The surface our binder covers is mostly the face of a sheet, together with the loops along its edges. Aromatic side chains lie across it, with arginines scattered around them. It belongs to a NUDIX domain-containing protein, and the binder is a helical minibinder of 89 residues.

The target sequence: MSPVPRLAARVLLLDPADRVLLLRFEDRQTDYAWWTTPGGGIRPGESPEAAARREVAEETGLSELALGPCVWLREFEFTWRGRRYRQREHIFGARVAAFEASRAGFEAQELDLLPEHRWWTAAEIERSRDRFGPRRLGAMLRELLVTGFPAEPIEIGV

The starting binder: SEEEKEDKKLVKKLLEALKKILPKKQYNKVLKVAKKAIDKVPAAEVAKAIVEALQKLPSSPEVKEAIDLTEFVIILIEFGEGDDILKDQ

Predicted starting complex, target first:
């Protein structure tokens, strides 16, 4: 049976010091935590760019975003509640001025997660024992910062 | 590798959580499967074996919760991010 498609958009928000803004989530059942970029599911009829802007506004409070190009594409399959999914992610770059991220835009059902915001350098990510999504985020960010935003999105691994 | 060590630690934390969710006899069956696999296969494969073992148990809210948690752990091991997907579910 074909996996159910699920589309998502995420943003590498880069500040003037080349740090990326990540959100920390924690699973209370295992006490395990991870960091990931702002983003989420693309709604029906919504472009990846619109979803990226909406999620950044919701999760960080930044409402005027000069969204750059899609820099990475990612695809993976998973099983959840007995159903097979195929997720395709569009990961955009965006250079932003320094700002203080806000959790005020999170919906009520998301309050149990209460994600933290932190600005990370690629080097900090690479040497950290914390878990990151994508798994090779630090190395990939380091390469992106050296080469600049690519002309075409790069298909990345997991 | 260091990633595989961290993934195996997550499987061990999963087992601790399953011990709280499942009745003792059911937990012991799952633990037996995990112990046989943990030093022989990658962490994601251990967790998939745990799902298979859970699926053979009689259906119950506890077994369903255990399967959900184990599937979530597989997502974390394989992809590093699954929270937005799971929040939308």

Everything said here about structures and binding comes from computation, and none of it from measurement. In the starting model, the binder's first helix sits by the target's Y32, R131 and R135, while its fourth and fifth helices cover W34, F76, F78 and W80. Replacements are always in the binder, and each trial is compared with the incumbent, the best design so far.

We begin in the fifth helix with L86G, which is predicted to be harmful. The leucine rests against the target's W80, whereas glycine makes no lasting contact. Losing that nonpolar cover may matter, and glycine may also loosen the helix. We keep the starting design.

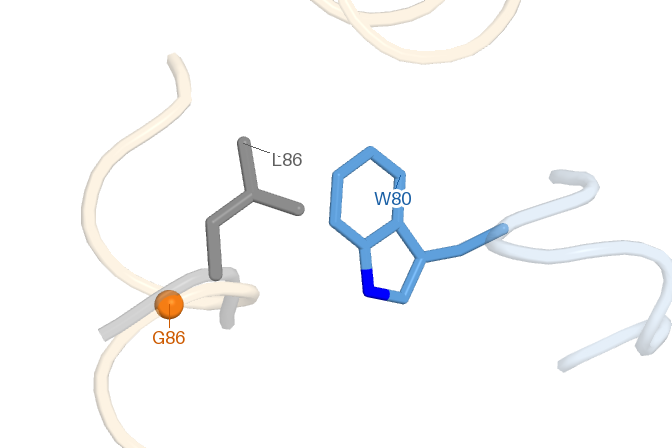
L86G beside the target's W80, with the old side chain in gray, the new one in orange and target residues in blue. In every panel, a dashed line is a polar contact in that particular model; the text follows the consensus of the predictions, so the two can differ.

With V73P/F79Q/L86F, the modelled interaction gets much weaker, and the binder can no longer be placed reliably. In the incumbent, V73 only grazes the target, F79 lies against the target's F76, E77 and V158, and L86 meets W80. Proline could disrupt the fourth helix and glutamine gives up an aromatic ring, but we cannot separate the three replacements.

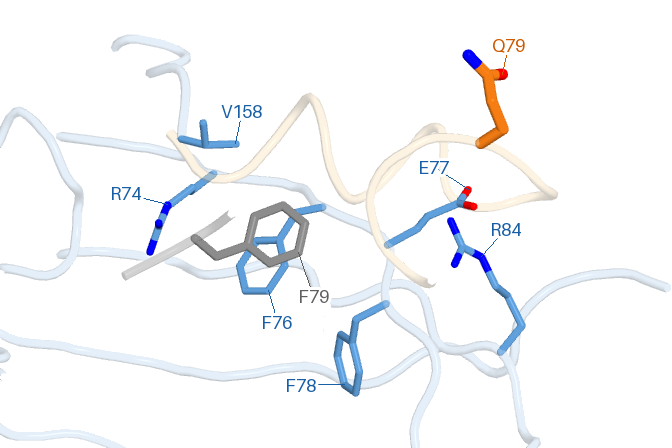
F79Q, with the variant laid onto the earlier design's pose, among the target's R74, F76, E77, F78 and V158.

E3D/E6I/A17I, all in the first helix, is predicted to be harmless. D3 keeps the salt bridge to the target's R135 and adds R131. I6 trades a bridge with R129 for packing against R131, and I17 reaches Q29 and T30. Gains and losses may cancel, and the incumbent stays.

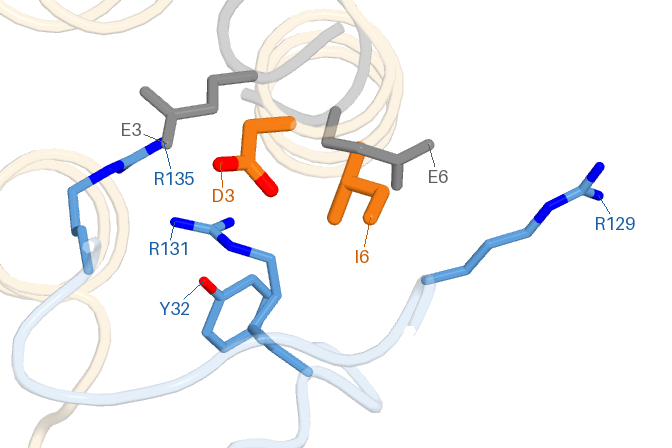
E6I and E3D near the target's Y32, R129, R131 and R135.

Q89D, at the binder's tip, makes the modelled interaction weaker. Glutamine lies on the target's W80 and hydrogen-bonds to Y85; aspartate gives up both for a salt bridge with R81. An ion pair at an exposed chain end is probably poor compensation.

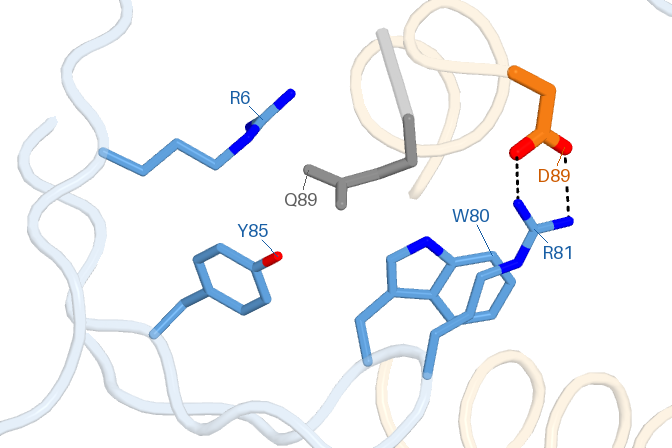
Q89D with the target's R6, W80, R81 and Y85.

D84G, in the fifth helix, is predicted to be harmful. The aspartate forms a salt bridge with the target's R10 and sits against G40, while glycine retains only a backbone hydrogen bond to R6. The acid seems worth having, even with the target's like-charged E59 nearby.

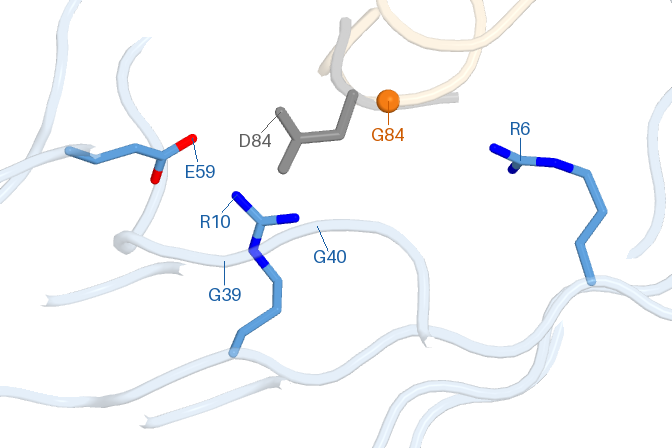
D84G among the target's R6, R10, G39, G40 and E59.

With D88I, in the binder's tail, the modelled interaction gets stronger. Aspartate pairs with the target's R6. Isoleucine gives up that salt bridge but still touches R6, and it also nestles against F78, W80 and Y85. Covering these rings with a branched hydrocarbon is plausibly worth more than the charge pair. This design becomes the incumbent.

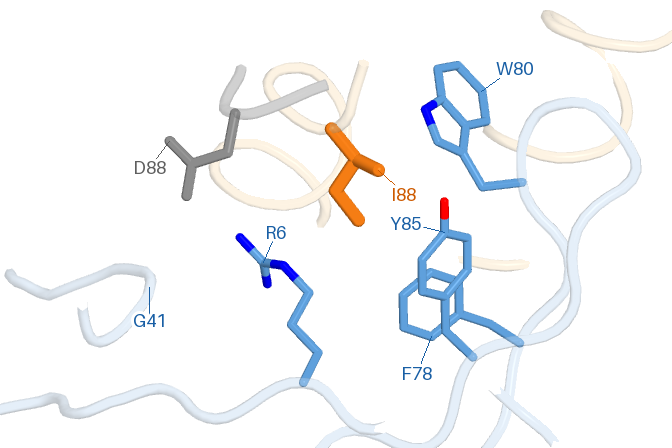
D88I with the target's R6, F78, W80 and Y85.

L76F, in the fourth helix, is predicted to be harmful. Both side chains contact the target's Y32 and W34, so the ring finds no new partner. Meanwhile the binder's E81 loses T36 and G133, and its D83 loses W34. The extra bulk may be nudging those neighbours out of place.

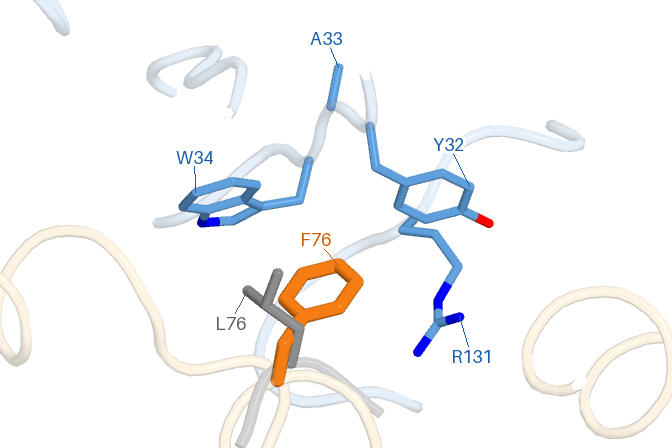
L76F beside the target's Y32, W34 and R131.

D84T leaves the modelled interaction much weaker. In this incumbent, the aspartate forms a salt bridge with the target's R6, touches G40 and hydrogen-bonds to the backbone of G41. Threonine replaces all that with packing on Q87. Like glycine, it has no negative charge to offer the arginines, though the contacts do not explain why the loss is so large.

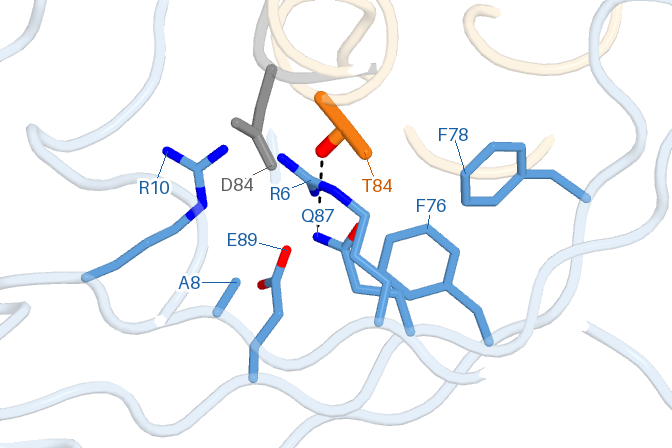
D84T among the target's R6, R10, F76, F78 and Q87.

E81D, in the loop between the fourth and fifth helices, is predicted to be harmless. The shorter acid keeps the salt bridge to the target's R74, the hydrogen bond to T36 and the contact with G133. It loses the bridge to R10 but also escapes the like charge of E89, perhaps an even exchange. We stay with glutamate.

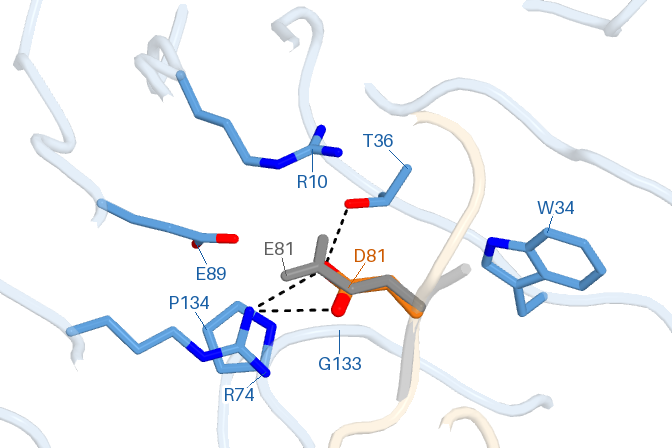
E81D with the target's R10, T36, R74, E89 and G133.

For E71D, in the fourth helix, the modelled interaction is essentially unchanged. Aspartate still touches the target's T79, but no longer reaches W80 or the backbone of R81. Those contacts appear dispensable here. With nothing gained, the incumbent stands.

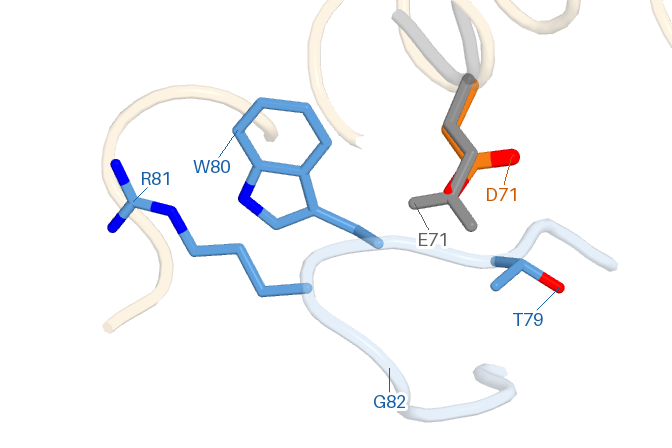
E71D beside the target's T79, W80 and R81.

D84R is predicted to be harmful. Arginine leaves the aspartate's partners, the target's R6, G40 and G41, and instead pairs with E59 and lies along R10, F25, T36 and G39. That looks like a rich set of contacts, but it puts a positive charge beside R10. Once more, the likely cost is losing an acid among arginines.

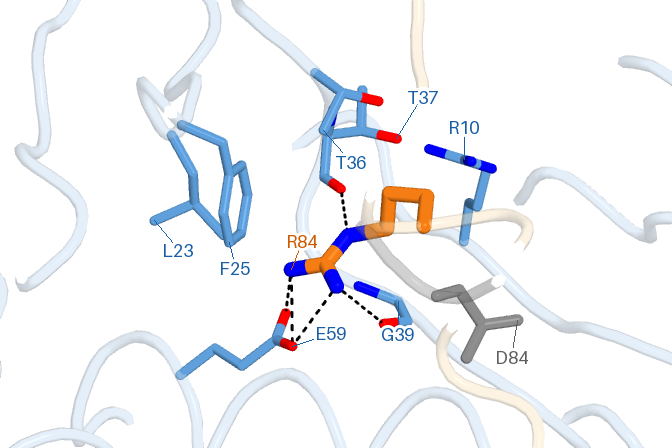
D84R among the target's R10, F25, T36, G39 and E59.

G82P, in the loop before the fifth helix, weakens the modelled interaction. Glycine only brushes the target's W34, and proline actually packs against it, so contacts do not explain the result. Perhaps the loop needs a backbone shape that proline cannot adopt.

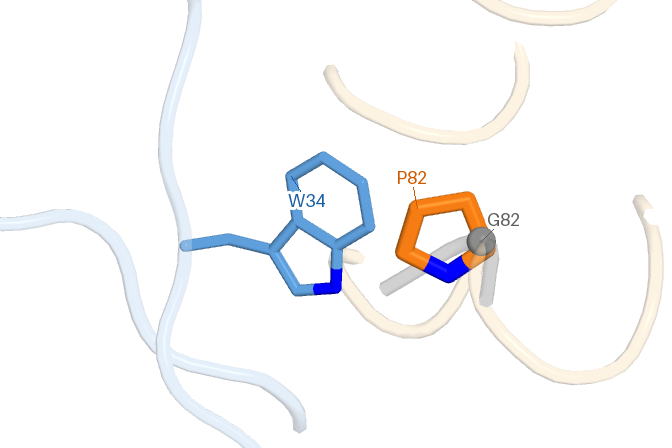
G82P beside the target's W34.

E6S/F72S/D83E is predicted to be helpful. In the first helix, E6 has a backbone hydrogen bond to the target's R131, while S6 hydrogen-bonds to both R131 and Y32. In the fourth, F72 lies against D27, W34 and W80, whereas S72 hardly reaches W80. In the fifth, E83 keeps the target's F25 and gives up R10 and W34, but also moves clear of the like-charged E59. New hydrogen bonding and less repulsion could contribute, though no single replacement can take the credit. All three join I88 in the new incumbent.

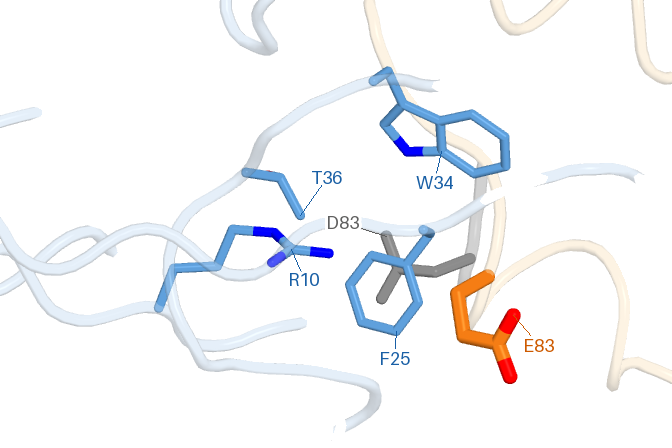
D83E with the target's R10, F25, W34 and T36.

With S72M/G82Y/D84W, the modelled interaction becomes far weaker. All three larger side chains find partners on the target: M72 meets W80, Y82 meets D27 and W34, and W84 meets F76, F78 and Q87. But the aspartate's salt bridges to R6 and R10 vanish, and the binder's I85 and L86 lose hold of the target's F76 and W80, respectively. This fits the earlier results at position 84, without isolating it as the cause.

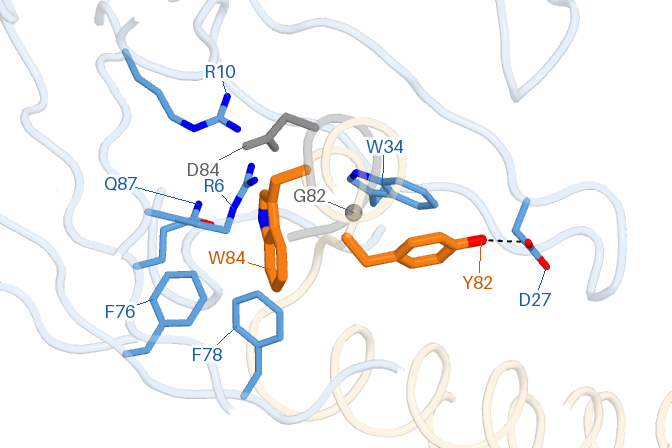
D84W and G82Y among the target's R6, R10, D27, W34, F76, F78 and Q87.

I21E/E71D/L76F is predicted to be very harmful, and yields no trustworthy binding arrangement. In the incumbent, I21 skims the target's Q29, E71 lies along T79 and W80, and L76 touches W34 and R131. On the previous incumbent, E71D alone was tolerated and L76F alone was not. The phenylalanine is therefore a suspect, as is a new charge that might unsettle the first helix.

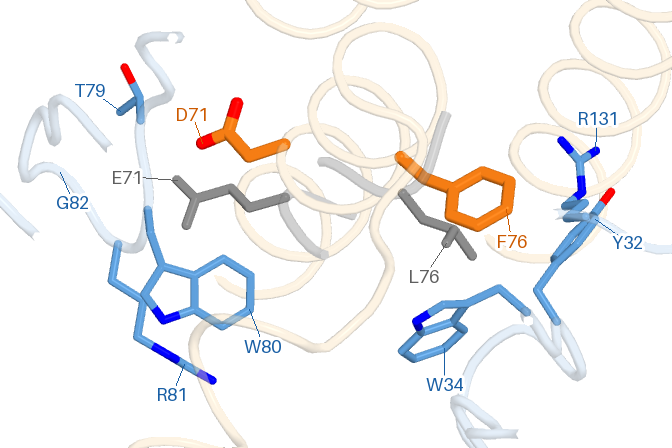
L76F and E71D near the target's Y32, W34, T79, W80, R81 and R131.

K13Y, in the first helix, makes the modelled interaction much weaker. Lysine lies against the target's Y32, while tyrosine leaves it and scarcely touches T30. The binder also loses the hydrogen bonds from S6 to Y32 and from E65 to Q29. A rigid ring apparently fits this edge less well than a long, flexible chain.

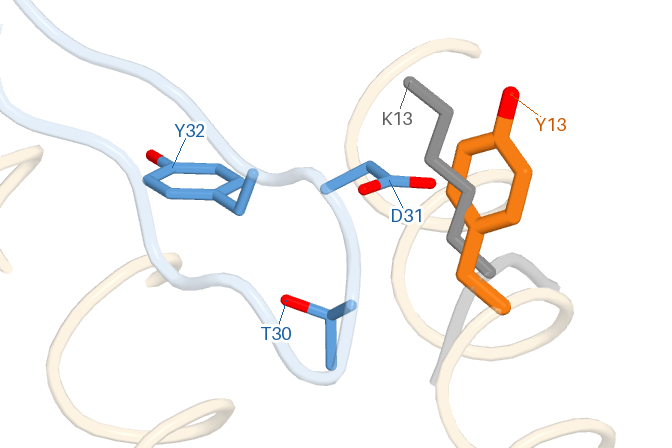
K13Y beside the target's T30, D31 and Y32.

L10K/E81D/E83D is predicted to be severely harmful, leaving the binder's position uncertain. In the incumbent, L10 covers the target's Y32, E81 bridges to R10 and R74, and E83 touches F25. Each aspartate was tolerated in an earlier design, which casts suspicion on swapping the nonpolar leucine for a charge. Shortening both acids together could also be responsible.

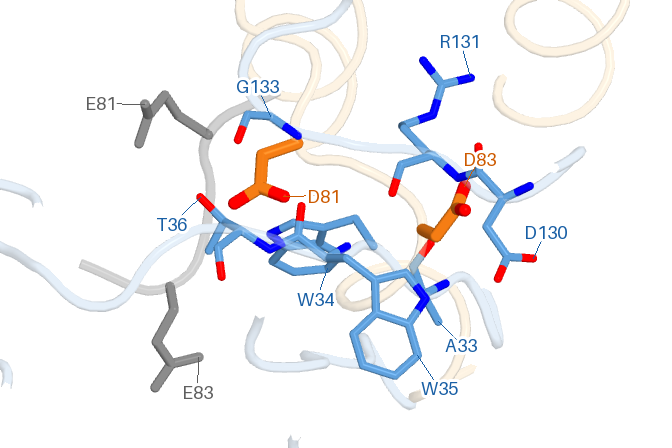
E81D and E83D, with the variant laid onto the earlier design's pose, near the target's W34, T36, R131 and G133.

With K24T/E81G/I85P, the modelled interaction weakens sharply. Position 24, in the second helix, has no stable target contact either way. G81 abandons the salt bridges to the target's R10 and R74 for a backbone hydrogen bond to W34. P85 shifts from the target's F76 and F78 to W34 and W80, and may distort the fifth helix. Either of these last two replacements could account for the loss, and the incumbent stays.

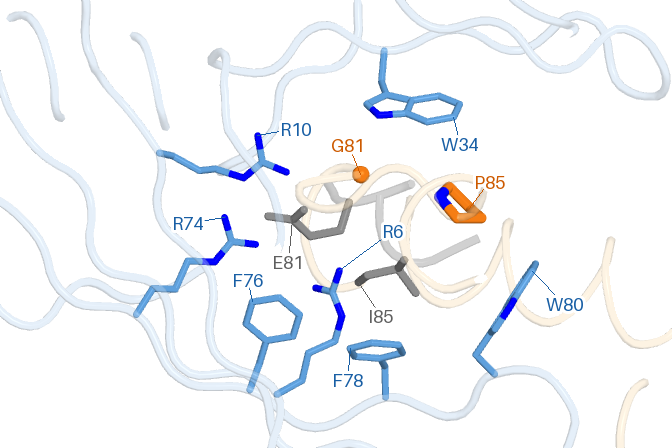
E81G and I85P among the target's R10, W34, R74, F76, F78 and W80.

The best design overall thus carries E6S/F72S/D83E/D88I. It is predicted to bind better than the starting design, and its interface is modelled with confidence.

Its sequence: SEEEKSDKKLVKKLLEALKKILPKKQYNKVLKVAKKAIDKVPAAEVAKAIVEALQKLPSSPEVKEAIDLTESVIILIEFGEGEDILKIQ

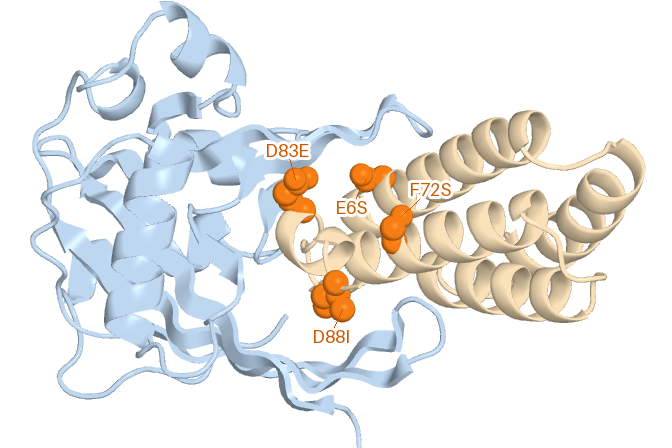
The whole final complex, with the target in pale blue, the binder in pale orange and side chains that differ from the start as orange spheres.

So what does this target want from a binder? The predictions favor nonpolar cover for its aromatic patch: isoleucine at binder position 88 against F78, W80 and Y85, and leucine at 86 against W80. The binder's F79 and I85 cover the target's F76 and its neighbours, although they were only changed in combination. They also favor acids facing the arginines, above all aspartate at 84 near the target's R6 and R10, with glutamate, or aspartate where tried alone, at 81 near R74.

Around the target's Y32 and W34, the predictions favor lysine at binder position 13 and leucine at 76 over aromatic rings and, less certainly, leucine at 10. Glutamine is preferred to aspartate at 89, and S6, S72 and E83 are supported as a set. They argue against proline at 82, glycine at 86 and giving up the acid at 84, however many new contacts the replacement makes.